Scientist: The target is a polymerase beta nucleotidyltransferase domain-containing protein from Sphingobacteriaceae: MTDYLKIVKEIILKRVPLRDYSVFLFGSRARATNHDKSDIDVGVWGNAPLSKFLKSDLQDELDESIVPYKIDVIDFYKASDEFKAQALQKIEIWSLSKDSKLNSEASPKL

The starting binder is a nanobody: QVQLVESGGGSVQAGGSLRLSCAASGYVSDILVMGWFRQAPGKEREGVAALLIVFGVAYYADSVKGRFTVSLDNAKNTVYLQMNSLKPEDTALYYCAALNSNNVRPFASGLYNYWGQGTQVTVSA

A model of the two together, with the target as the first chain:
């Protein structure tokens, strides 16, 4: 069985500037364990909006892929607090930016 | 590899306030969520509040919304639960927990990898 989530993950993580943006799966696929769903929802969140050019390029590559489902890439920088609260109830983190908040002297520096 | 130590429990009268602390040590860079759970005698453990640290997002059970606040002192790797307007129904053993998995469900206790030993909160009428 083709692992379409892995394909989507690889495409997004290659193009998104991971130093500045965290990337995570949310929506029905993050909530569901058993059923195929129509959409793959991927969140991207940093301290600035994602470049419109980058988002367009990313969407084009996803649309050209073998993935048979709709893939929505959502920039959480501009999202409402209500949307964020609902979306972040169940997520799978794919990458964390360097600005993650739990950096302490007790932890190894990366 | 992560140790959690709760403190700040005690007895108060209804309407009172307490602040619980949870100091995290060890490999804390892997922690994505710090959660507070509670268990009253004869009842199942329930989620109370959680902080998704990577995004600074707080979650609250409906029964405590507006009364409890979760916060982080990143310099001390310590998470706080400020509990105001306490009710007898808040009487429970309160646990701090940490989740270091990429699979984030803030109130799914079975996903939390590390647990403290708990601190008792007793609210008298």
């Amino acid at each position: 069985m083709t692992d379409y989530l892995k394909i989507v993950k690889e495409i997004i993580l290659k193009r998104v500037p991971l130093r500045d943006y965290s990337v995570f799966l949310f929506g029905s696929r993050a909530r569901a364990t058993n059923h195929d769903k129509s959409d793959i929802d991927v969140g991207v969140w940093g301290n600035a909006p994602l470049s419109k050019f980058l988002k367009s390029d990313l969407q084009d590559e996803l649309d050209e892929s073998i993935v048979p489902y709709k893939i929505d890439v959502i920039d959480f920088y501009k999202a409402s607090d209500e949307f964020k609260a609902q979306a972040l109830q169940k997520i799978e983190i794919w990458s964390l930016s360097k600005d993650s908040k739990l950096n302490s002297e007790a932890s190894p520096k990366l | 590899q992560v140790q959690l130590v709760e403190s700040g429990g005690g007895s108060v009268q209804a309407g009172g306030s307490l602040r619980l602390s949870c100091a995290a040590s060890g490999y804390v860079s892997d922690i994505l969520v710090m959660g507070w759970f509670r268990q009253a005698p004869g009842k199942e453990r329930e989620g109370v509040a959680a902080l998704l640290i990577v995004f600074g997002v707080a979650y609250y059970a409906d029964s405590v919304k507006g009364r409890f606040t979760v916060s982080l002192d990143n310099a001390k790797n310590t998470v706080y639960l400020q509990m105001n307007s306490l009710k007898p129904e808040d009487t429970a053993l309160y646990y701090c927990a940490a989740l270091n998995s990429n699979n984030v469900r803030p109130f799914a206790s079975g996903l939390y990898n590390y647990w403290g030993q708990g601190t008792q909160v007793t609210v008298s009428a």

Where do they meet?

Colleague: Every structure and outcome here is a computed prediction, with nothing measured. Numbering runs sequentially along each chain, without an antibody scheme. In the binder's CDR3, N102 and V104 pair backbone to backbone with target strand residues I93 and I91. In its CDR2, F55 lies against target S22, F24, W45 and L88, and the binder's Y59 hydrogen-bonds to the backbone of that same L88.

Scientist: What's the predicted verdict on the binder replacements L52I, V54L, Y59H and V104T together?

Colleague: Strongly detrimental, so the starting design remains our reference. Binder V54, Y59 and V104 ordinarily touch target L96, L88 and I91, respectively. This candidate has no reliable pose, so I can't say which change is responsible.

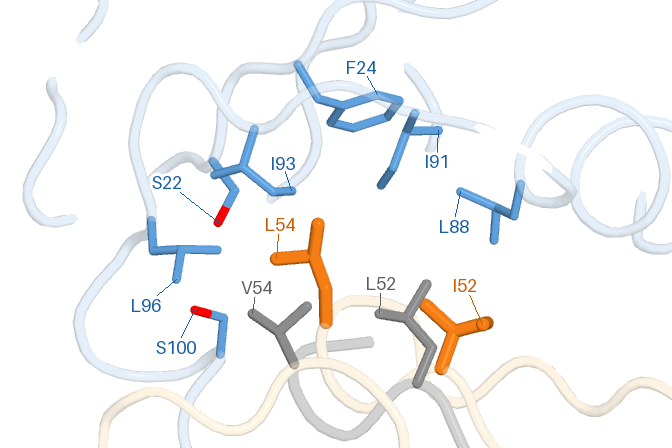
V54L and L52I near target L88, I91 and L96, with old side chains gray, new ones orange and target residues blue. Each close-up shows one of several predicted models, with close polar atoms joined by dashes; a bond that most other predictions lack is treated as absent in the text.

Scientist: How's predicted binding affected by Y27E, I31Y, I53T and F55R?

Colleague: Very negatively, with no dependable placement. In the reference, both isoleucines rest on target L102. Putting charged arginine where binder F55 meets a largely hydrophobic patch is a plausible cause, but it isn't isolated.

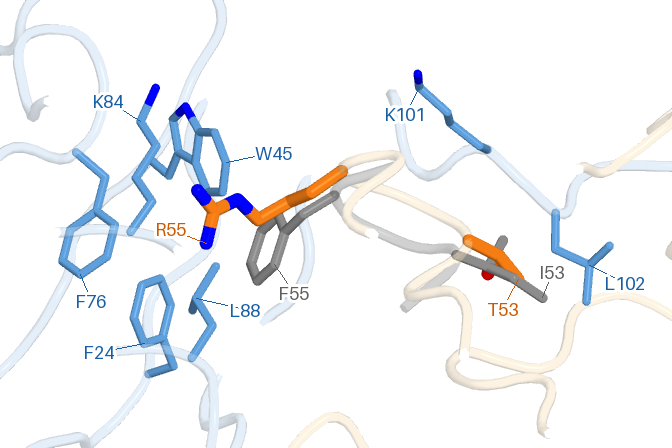
F55R and I53T overlaid on the reference pose, near target F24, W45 and L102.

Scientist: True or false: a candidate with G26N, V54G, F55R and N102G is expected to outperform the reference.

Colleague: False, it's expected to fall far short, and its position is uncertain. Besides losing the F55 ring, the binder gives up side chains that touch target L96 and I93. The glycines may also make both loops floppier.

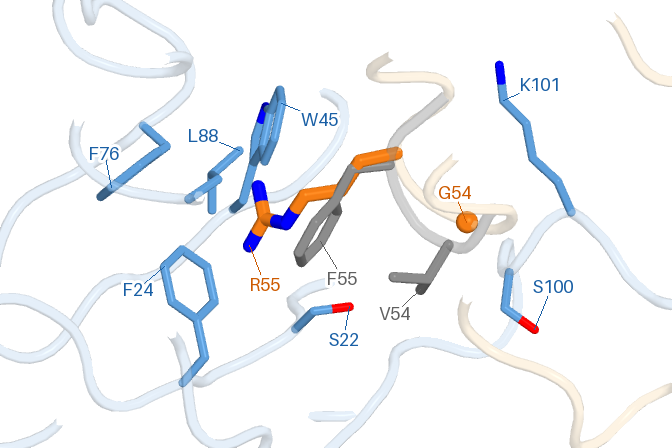
F55R and V54G overlaid on the reference pose, near target F24, W45 and S100.

Scientist: Good or bad for predicted binding: P106I?

Colleague: Very good, and it becomes the reference. Proline in this CDR3 position only grazes target Q89, while isoleucine packs against it and forms a backbone-to-backbone hydrogen bond. Proline lacks a backbone NH, so replacing it plausibly extends the pairing along the target strand. Binder L52 also settles against target L88, and binder Y59 trades its bond to L88 for one to target A85, although binder N102 loses one bond to target I93.

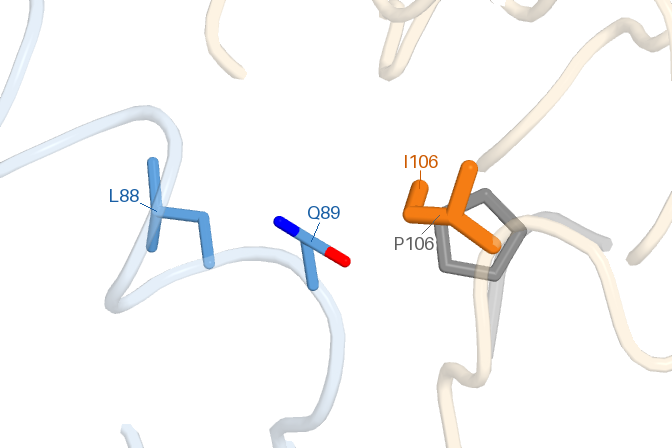
P106I beside target L88 and Q89.

Scientist: Does Y59E improve predicted binding?

Colleague: No, it makes it much worse. This CDR2 tyrosine lies against target helix residues A85 and Q89 and hydrogen-bonds to both backbones. Glutamate keeps only the packing with A85. It is shorter, and its carboxylate can't donate a hydrogen bond, which probably matters here.

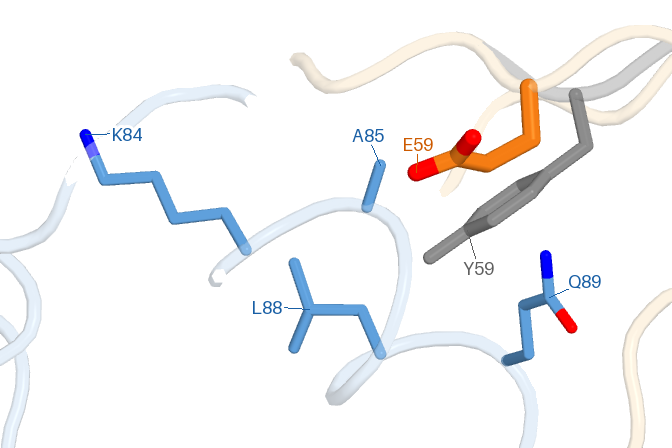
Y59E beside target A85, L88 and Q89.

Scientist: Would Y59R tighten or loosen the modelled grip?

Colleague: Loosen it considerably. Arginine still touches target A85 and Q89 and bonds to the A85 backbone, but the bond to Q89 goes. With both charges faring poorly, I infer that this spot suits tyrosine's neutral, rigid ring and hydroxyl.

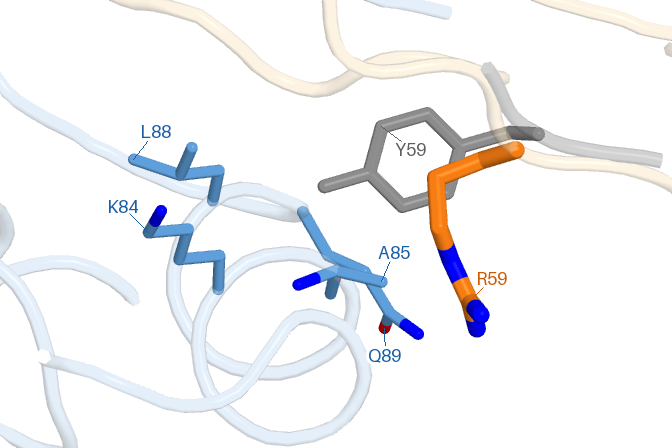
Y59R beside target A85, L88 and Q89.

Scientist: What's the computed verdict on I31T?

Colleague: Neutral, so the reference keeps isoleucine. Either side chain at this CDR1 position rests against target L102, suggesting that the contact tolerates a smaller, more polar branched residue.

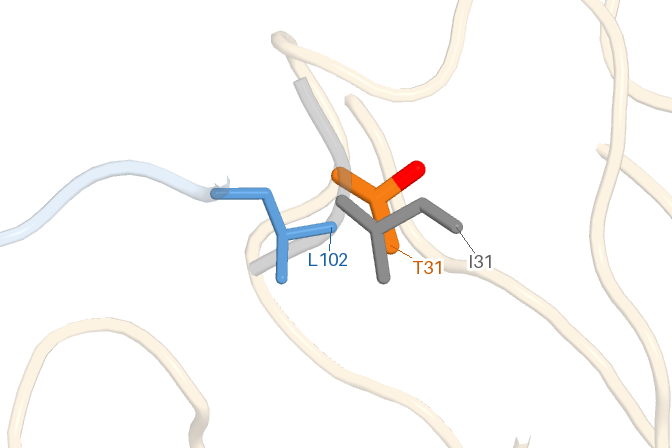
I31T beside target L102.

Scientist: How do G26F, V28D, L52T and I53H affect predicted binding?

Colleague: Very negatively. Binder V28, L52 and I53 offer nonpolar surfaces to target K109, L88 and L102, respectively, and all three become polar or charged. That could spoil the packing, but there's no trustworthy pose to confirm it.

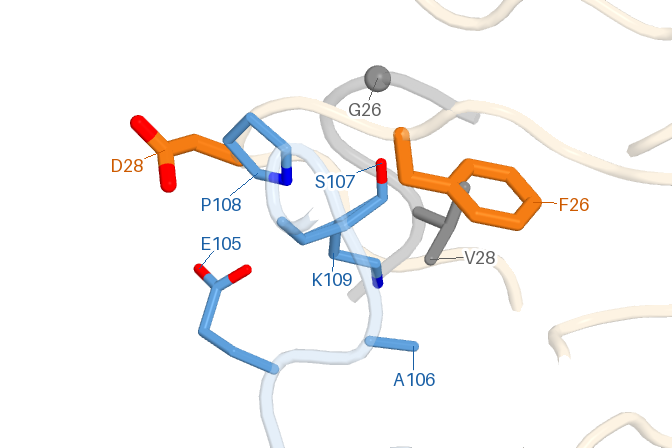
V28D and G26F overlaid on the reference pose, near target S107 and K109.

Scientist: True or false: V54P would beat the reference in predicted binding.

Colleague: True, and it's carried forward. Valine and proline both contact target L96, so the contacts don't explain the gain. Proline restricts the backbone and may hold CDR2 in a suitable shape.

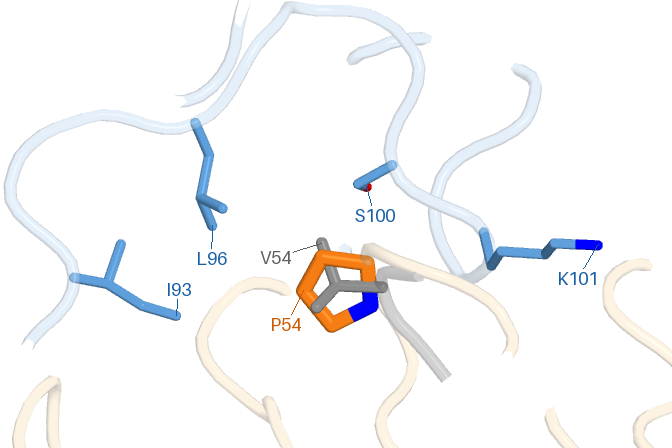
V54P near target L96 and S100.

Scientist: Good or bad for modelled binding: L32F, L52F, I53F and I106P?

Colleague: Very bad, and no convincing complex emerges. Returning to proline undoes the replacement that brought the backbone bond with target Q89. Three phenylalanines may also crowd the interface, including around target L88 and L102, but these effects can't be separated.

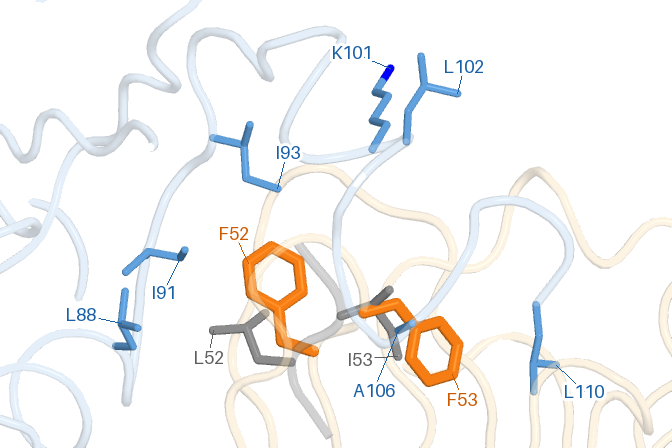
I53F and L52F near target L88, K101 and L102.

Scientist: Do V28T, I53T, P54V and I106R improve predicted binding?

Colleague: No, they make it far worse and leave the placement unresolved. The candidate replaces both residues adopted so far, which touch target L96 and Q89, and puts threonines at the contacts with target K109 and L102. No single replacement can be blamed.

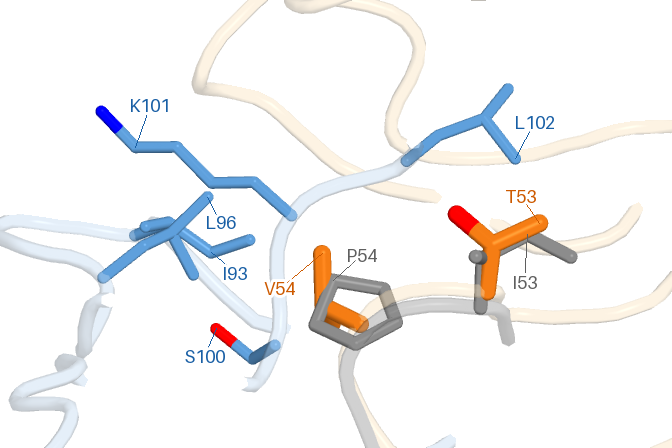
P54V and I53T near target L96, K101 and L102.

Scientist: Would V28D, F55T, G56T and N102F tighten or loosen the predicted grip?

Colleague: Loosen it greatly, with no credible pose. Threonine probably can't cover target F24, W45 and L88 as binder F55 does, and a bulky ring at binder 102 might disturb the pairing with target I93. The other two changes may contribute.

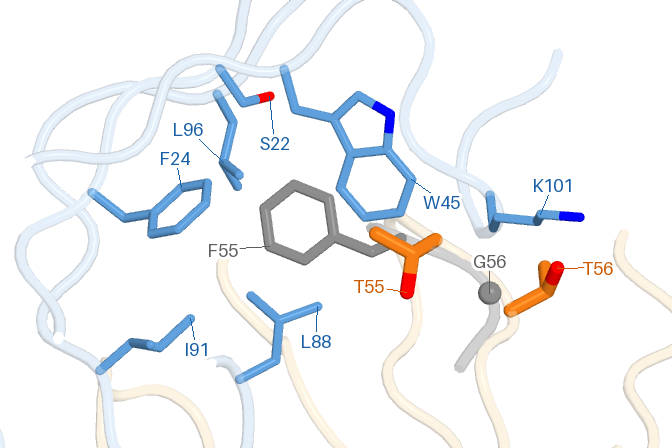
F55T and G56T overlaid on the reference pose, near target F24, W45 and K101.

Scientist: And the predicted verdict on P54L?

Colleague: Strongly detrimental. Leucine still reaches target L96, but the binder shifts. Its I53 leaves target L102, even as its Y59 gains a bond to target Q89. Since valine and proline both fare better, the position seems to prefer a compact residue that restrains the backbone.

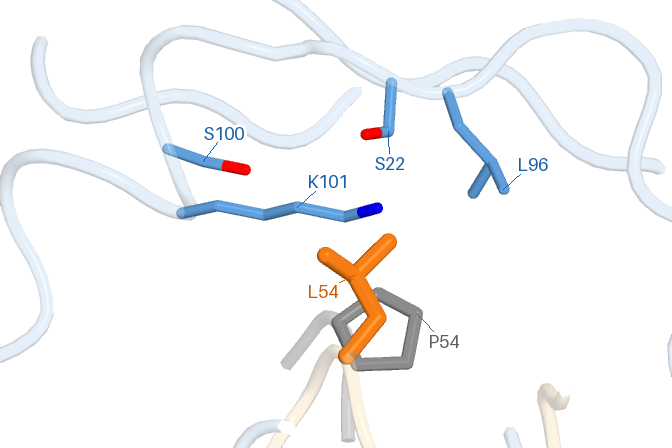
P54L near target S22, L96 and S100.

Scientist: How's computed binding affected by R105P?

Colleague: Very negatively. This CDR3 arginine hydrogen-bonds to the backbone of target A30 and lies along target K90, whereas proline makes no lasting contact. The pose moves, parting binder L52 from target L88 and binder Y59 from target A85. Lost reach and a distorted loop are both plausible reasons.

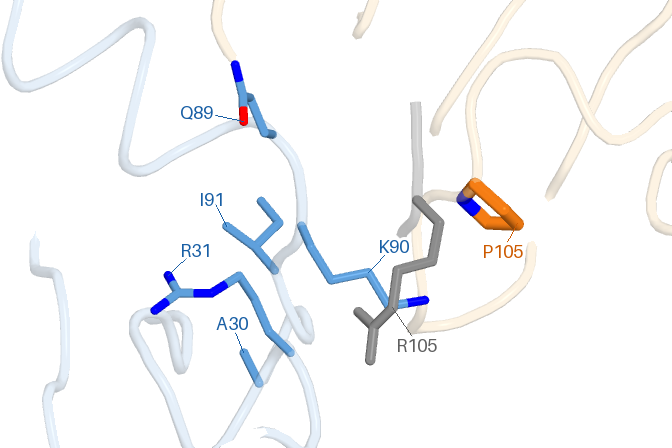
R105P near target A30 and K90.

Scientist: True or false: G56D, N102Y, V104W and I106Y together would outperform the reference in the predictions.

Colleague: False, they'd underperform badly. The backbone-to-backbone bonds with target I93, I91 and Q89 all disappear. In a shifted pose, binder Y102 and Y106 bond to the backbones of target I91 and L88, binder W104 leans on target K90, and binder R105 loses its contacts. The large rings may push CDR3 out of register, though G56D's part is unknown.

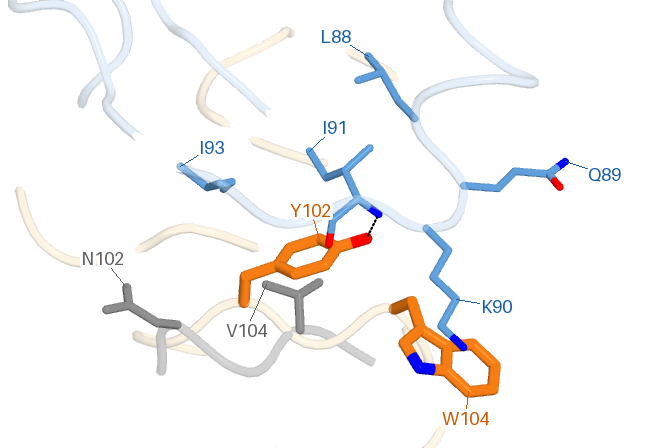
N102Y and V104W near target K90, I91 and I93, with the old binder overlaid on the new pose.

Scientist: Good or bad for predicted binding: V28T alone?

Colleague: Neither, and the reference stands. This CDR1 position loses touch with target K109. As the binder shifts, its F55 gains target L96 and its I53 loses target L102. Either these changes balance, or the lost contacts matter little.

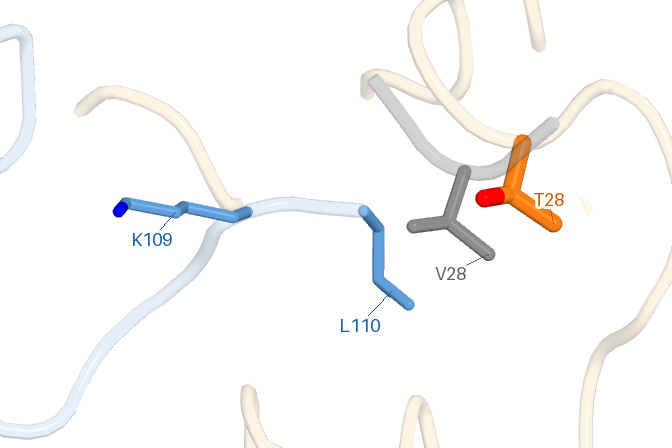
V28T near target K109 and L110.

Scientist: Do V28T, S29G, I31T and L32I improve predicted binding?

Colleague: Yes, and all four enter the reference. CDR1 gives up its packing and backbone bond with target K109 and only brushes the area around target S104. In the shifted pose, binder I32 sits against target I93, which leucine scarcely reached, and binder F55 adds target L96. V28T and I31T are each neutral alone, so the gain may come from S29G, L32I or the combination.

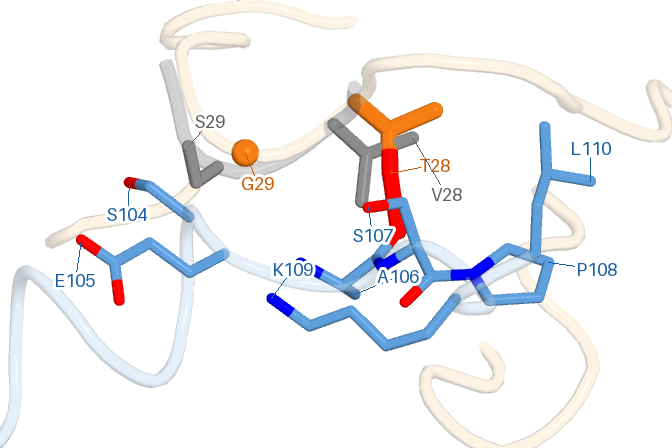
S29G and V28T near target S104, E105, S107 and K109.

Scientist: Would F55E tighten or loosen the expected grip?

Colleague: Loosen it sharply, leaving no reliable pose. The phenylalanine touches target S22, F24, W45, L88 and L96. Glutamate removes the ring and would put a charge against mostly nonpolar side chains, probably at a high cost in shedding water. This time the position is isolated.

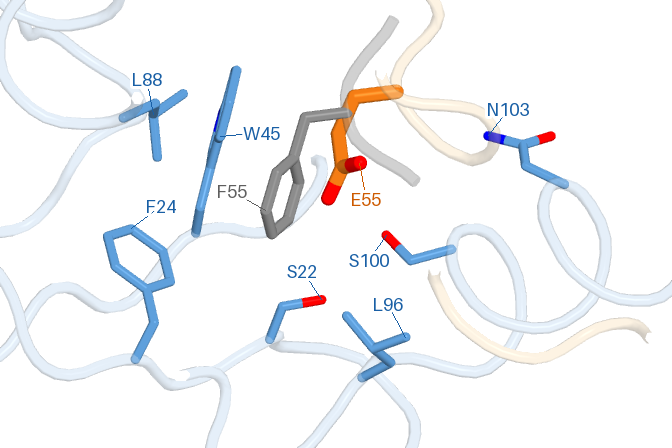
F55E overlaid on the reference pose, near target F24, W45, L88 and L96.

Scientist: What's the predicted verdict on T31K, I53P, P54G and Y59L?

Colleague: Detrimental. Binder L59 packs against target A85, L88 and Q89 but lacks tyrosine's hydrogen bonds. Binder G54 keeps a backbone bond to target S100 while losing proline's packing and its bond to target N103. The pose shifts, with binder P53 making only glancing contact and K31 none that lasts. Any of these could contribute.

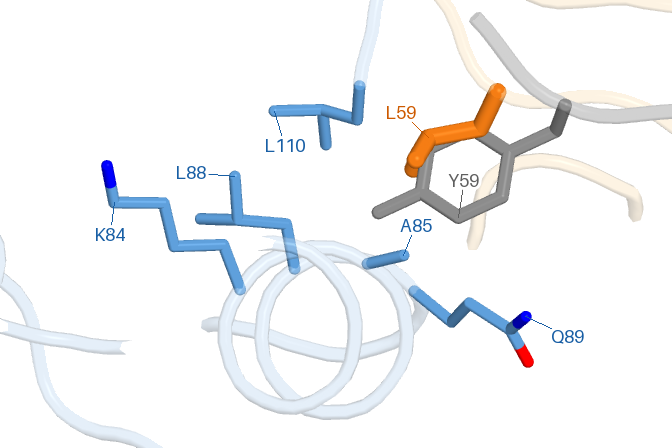
Y59L beside target A85, L88 and Q89.

Scientist: Which design comes out best overall?

Colleague: The one carrying V28T, S29G, I31T, L32I, V54P and P106I. It has a confidently modelled interface and is predicted to bind far better than the start.

Its sequence is: QVQLVESGGGSVQAGGSLRLSCAASGYTGDTIVMGWFRQAPGKEREGVAALLIPFGVAYYADSVKGRFTVSLDNAKNTVYLQMNSLKPEDTALYYCAALNSNNVRIFASGLYNYWGQGTQVTVSA

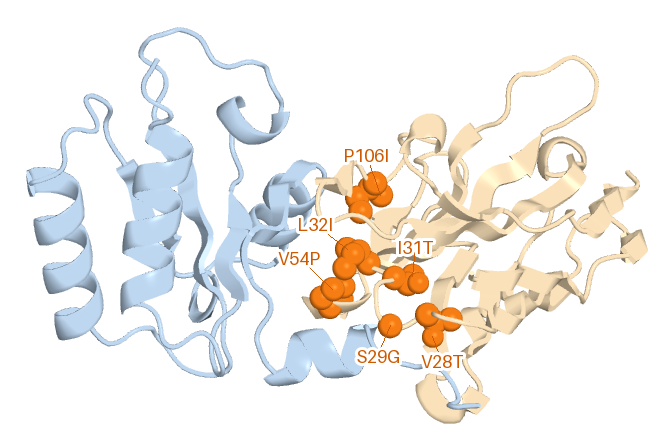
The whole final complex, with the target pale blue, the binder pale orange and side chains that differ from the start as orange spheres.

Scientist: So what does this target want from a binder?

Colleague: The predictions favor a CDR3 whose N102, V104 and I106 pair their backbones with target I93, I91 and Q89, while its long R105 reaches target A30 and K90. In CDR2, they favor aromatic F55 on the target's F24, W45 and L88 patch, and a tyrosine at 59 that both packs and hydrogen-bonds at target A85 and Q89. Compact, rigid proline suits binder 54. CDR1 is more forgiving, accepting threonine at 28 and 31.

They argue against glutamate at binder 55, glutamate or arginine at 59, leucine at 54, proline at 105 or 106, and probably a cluster of large aromatics along the paired stretch of CDR3.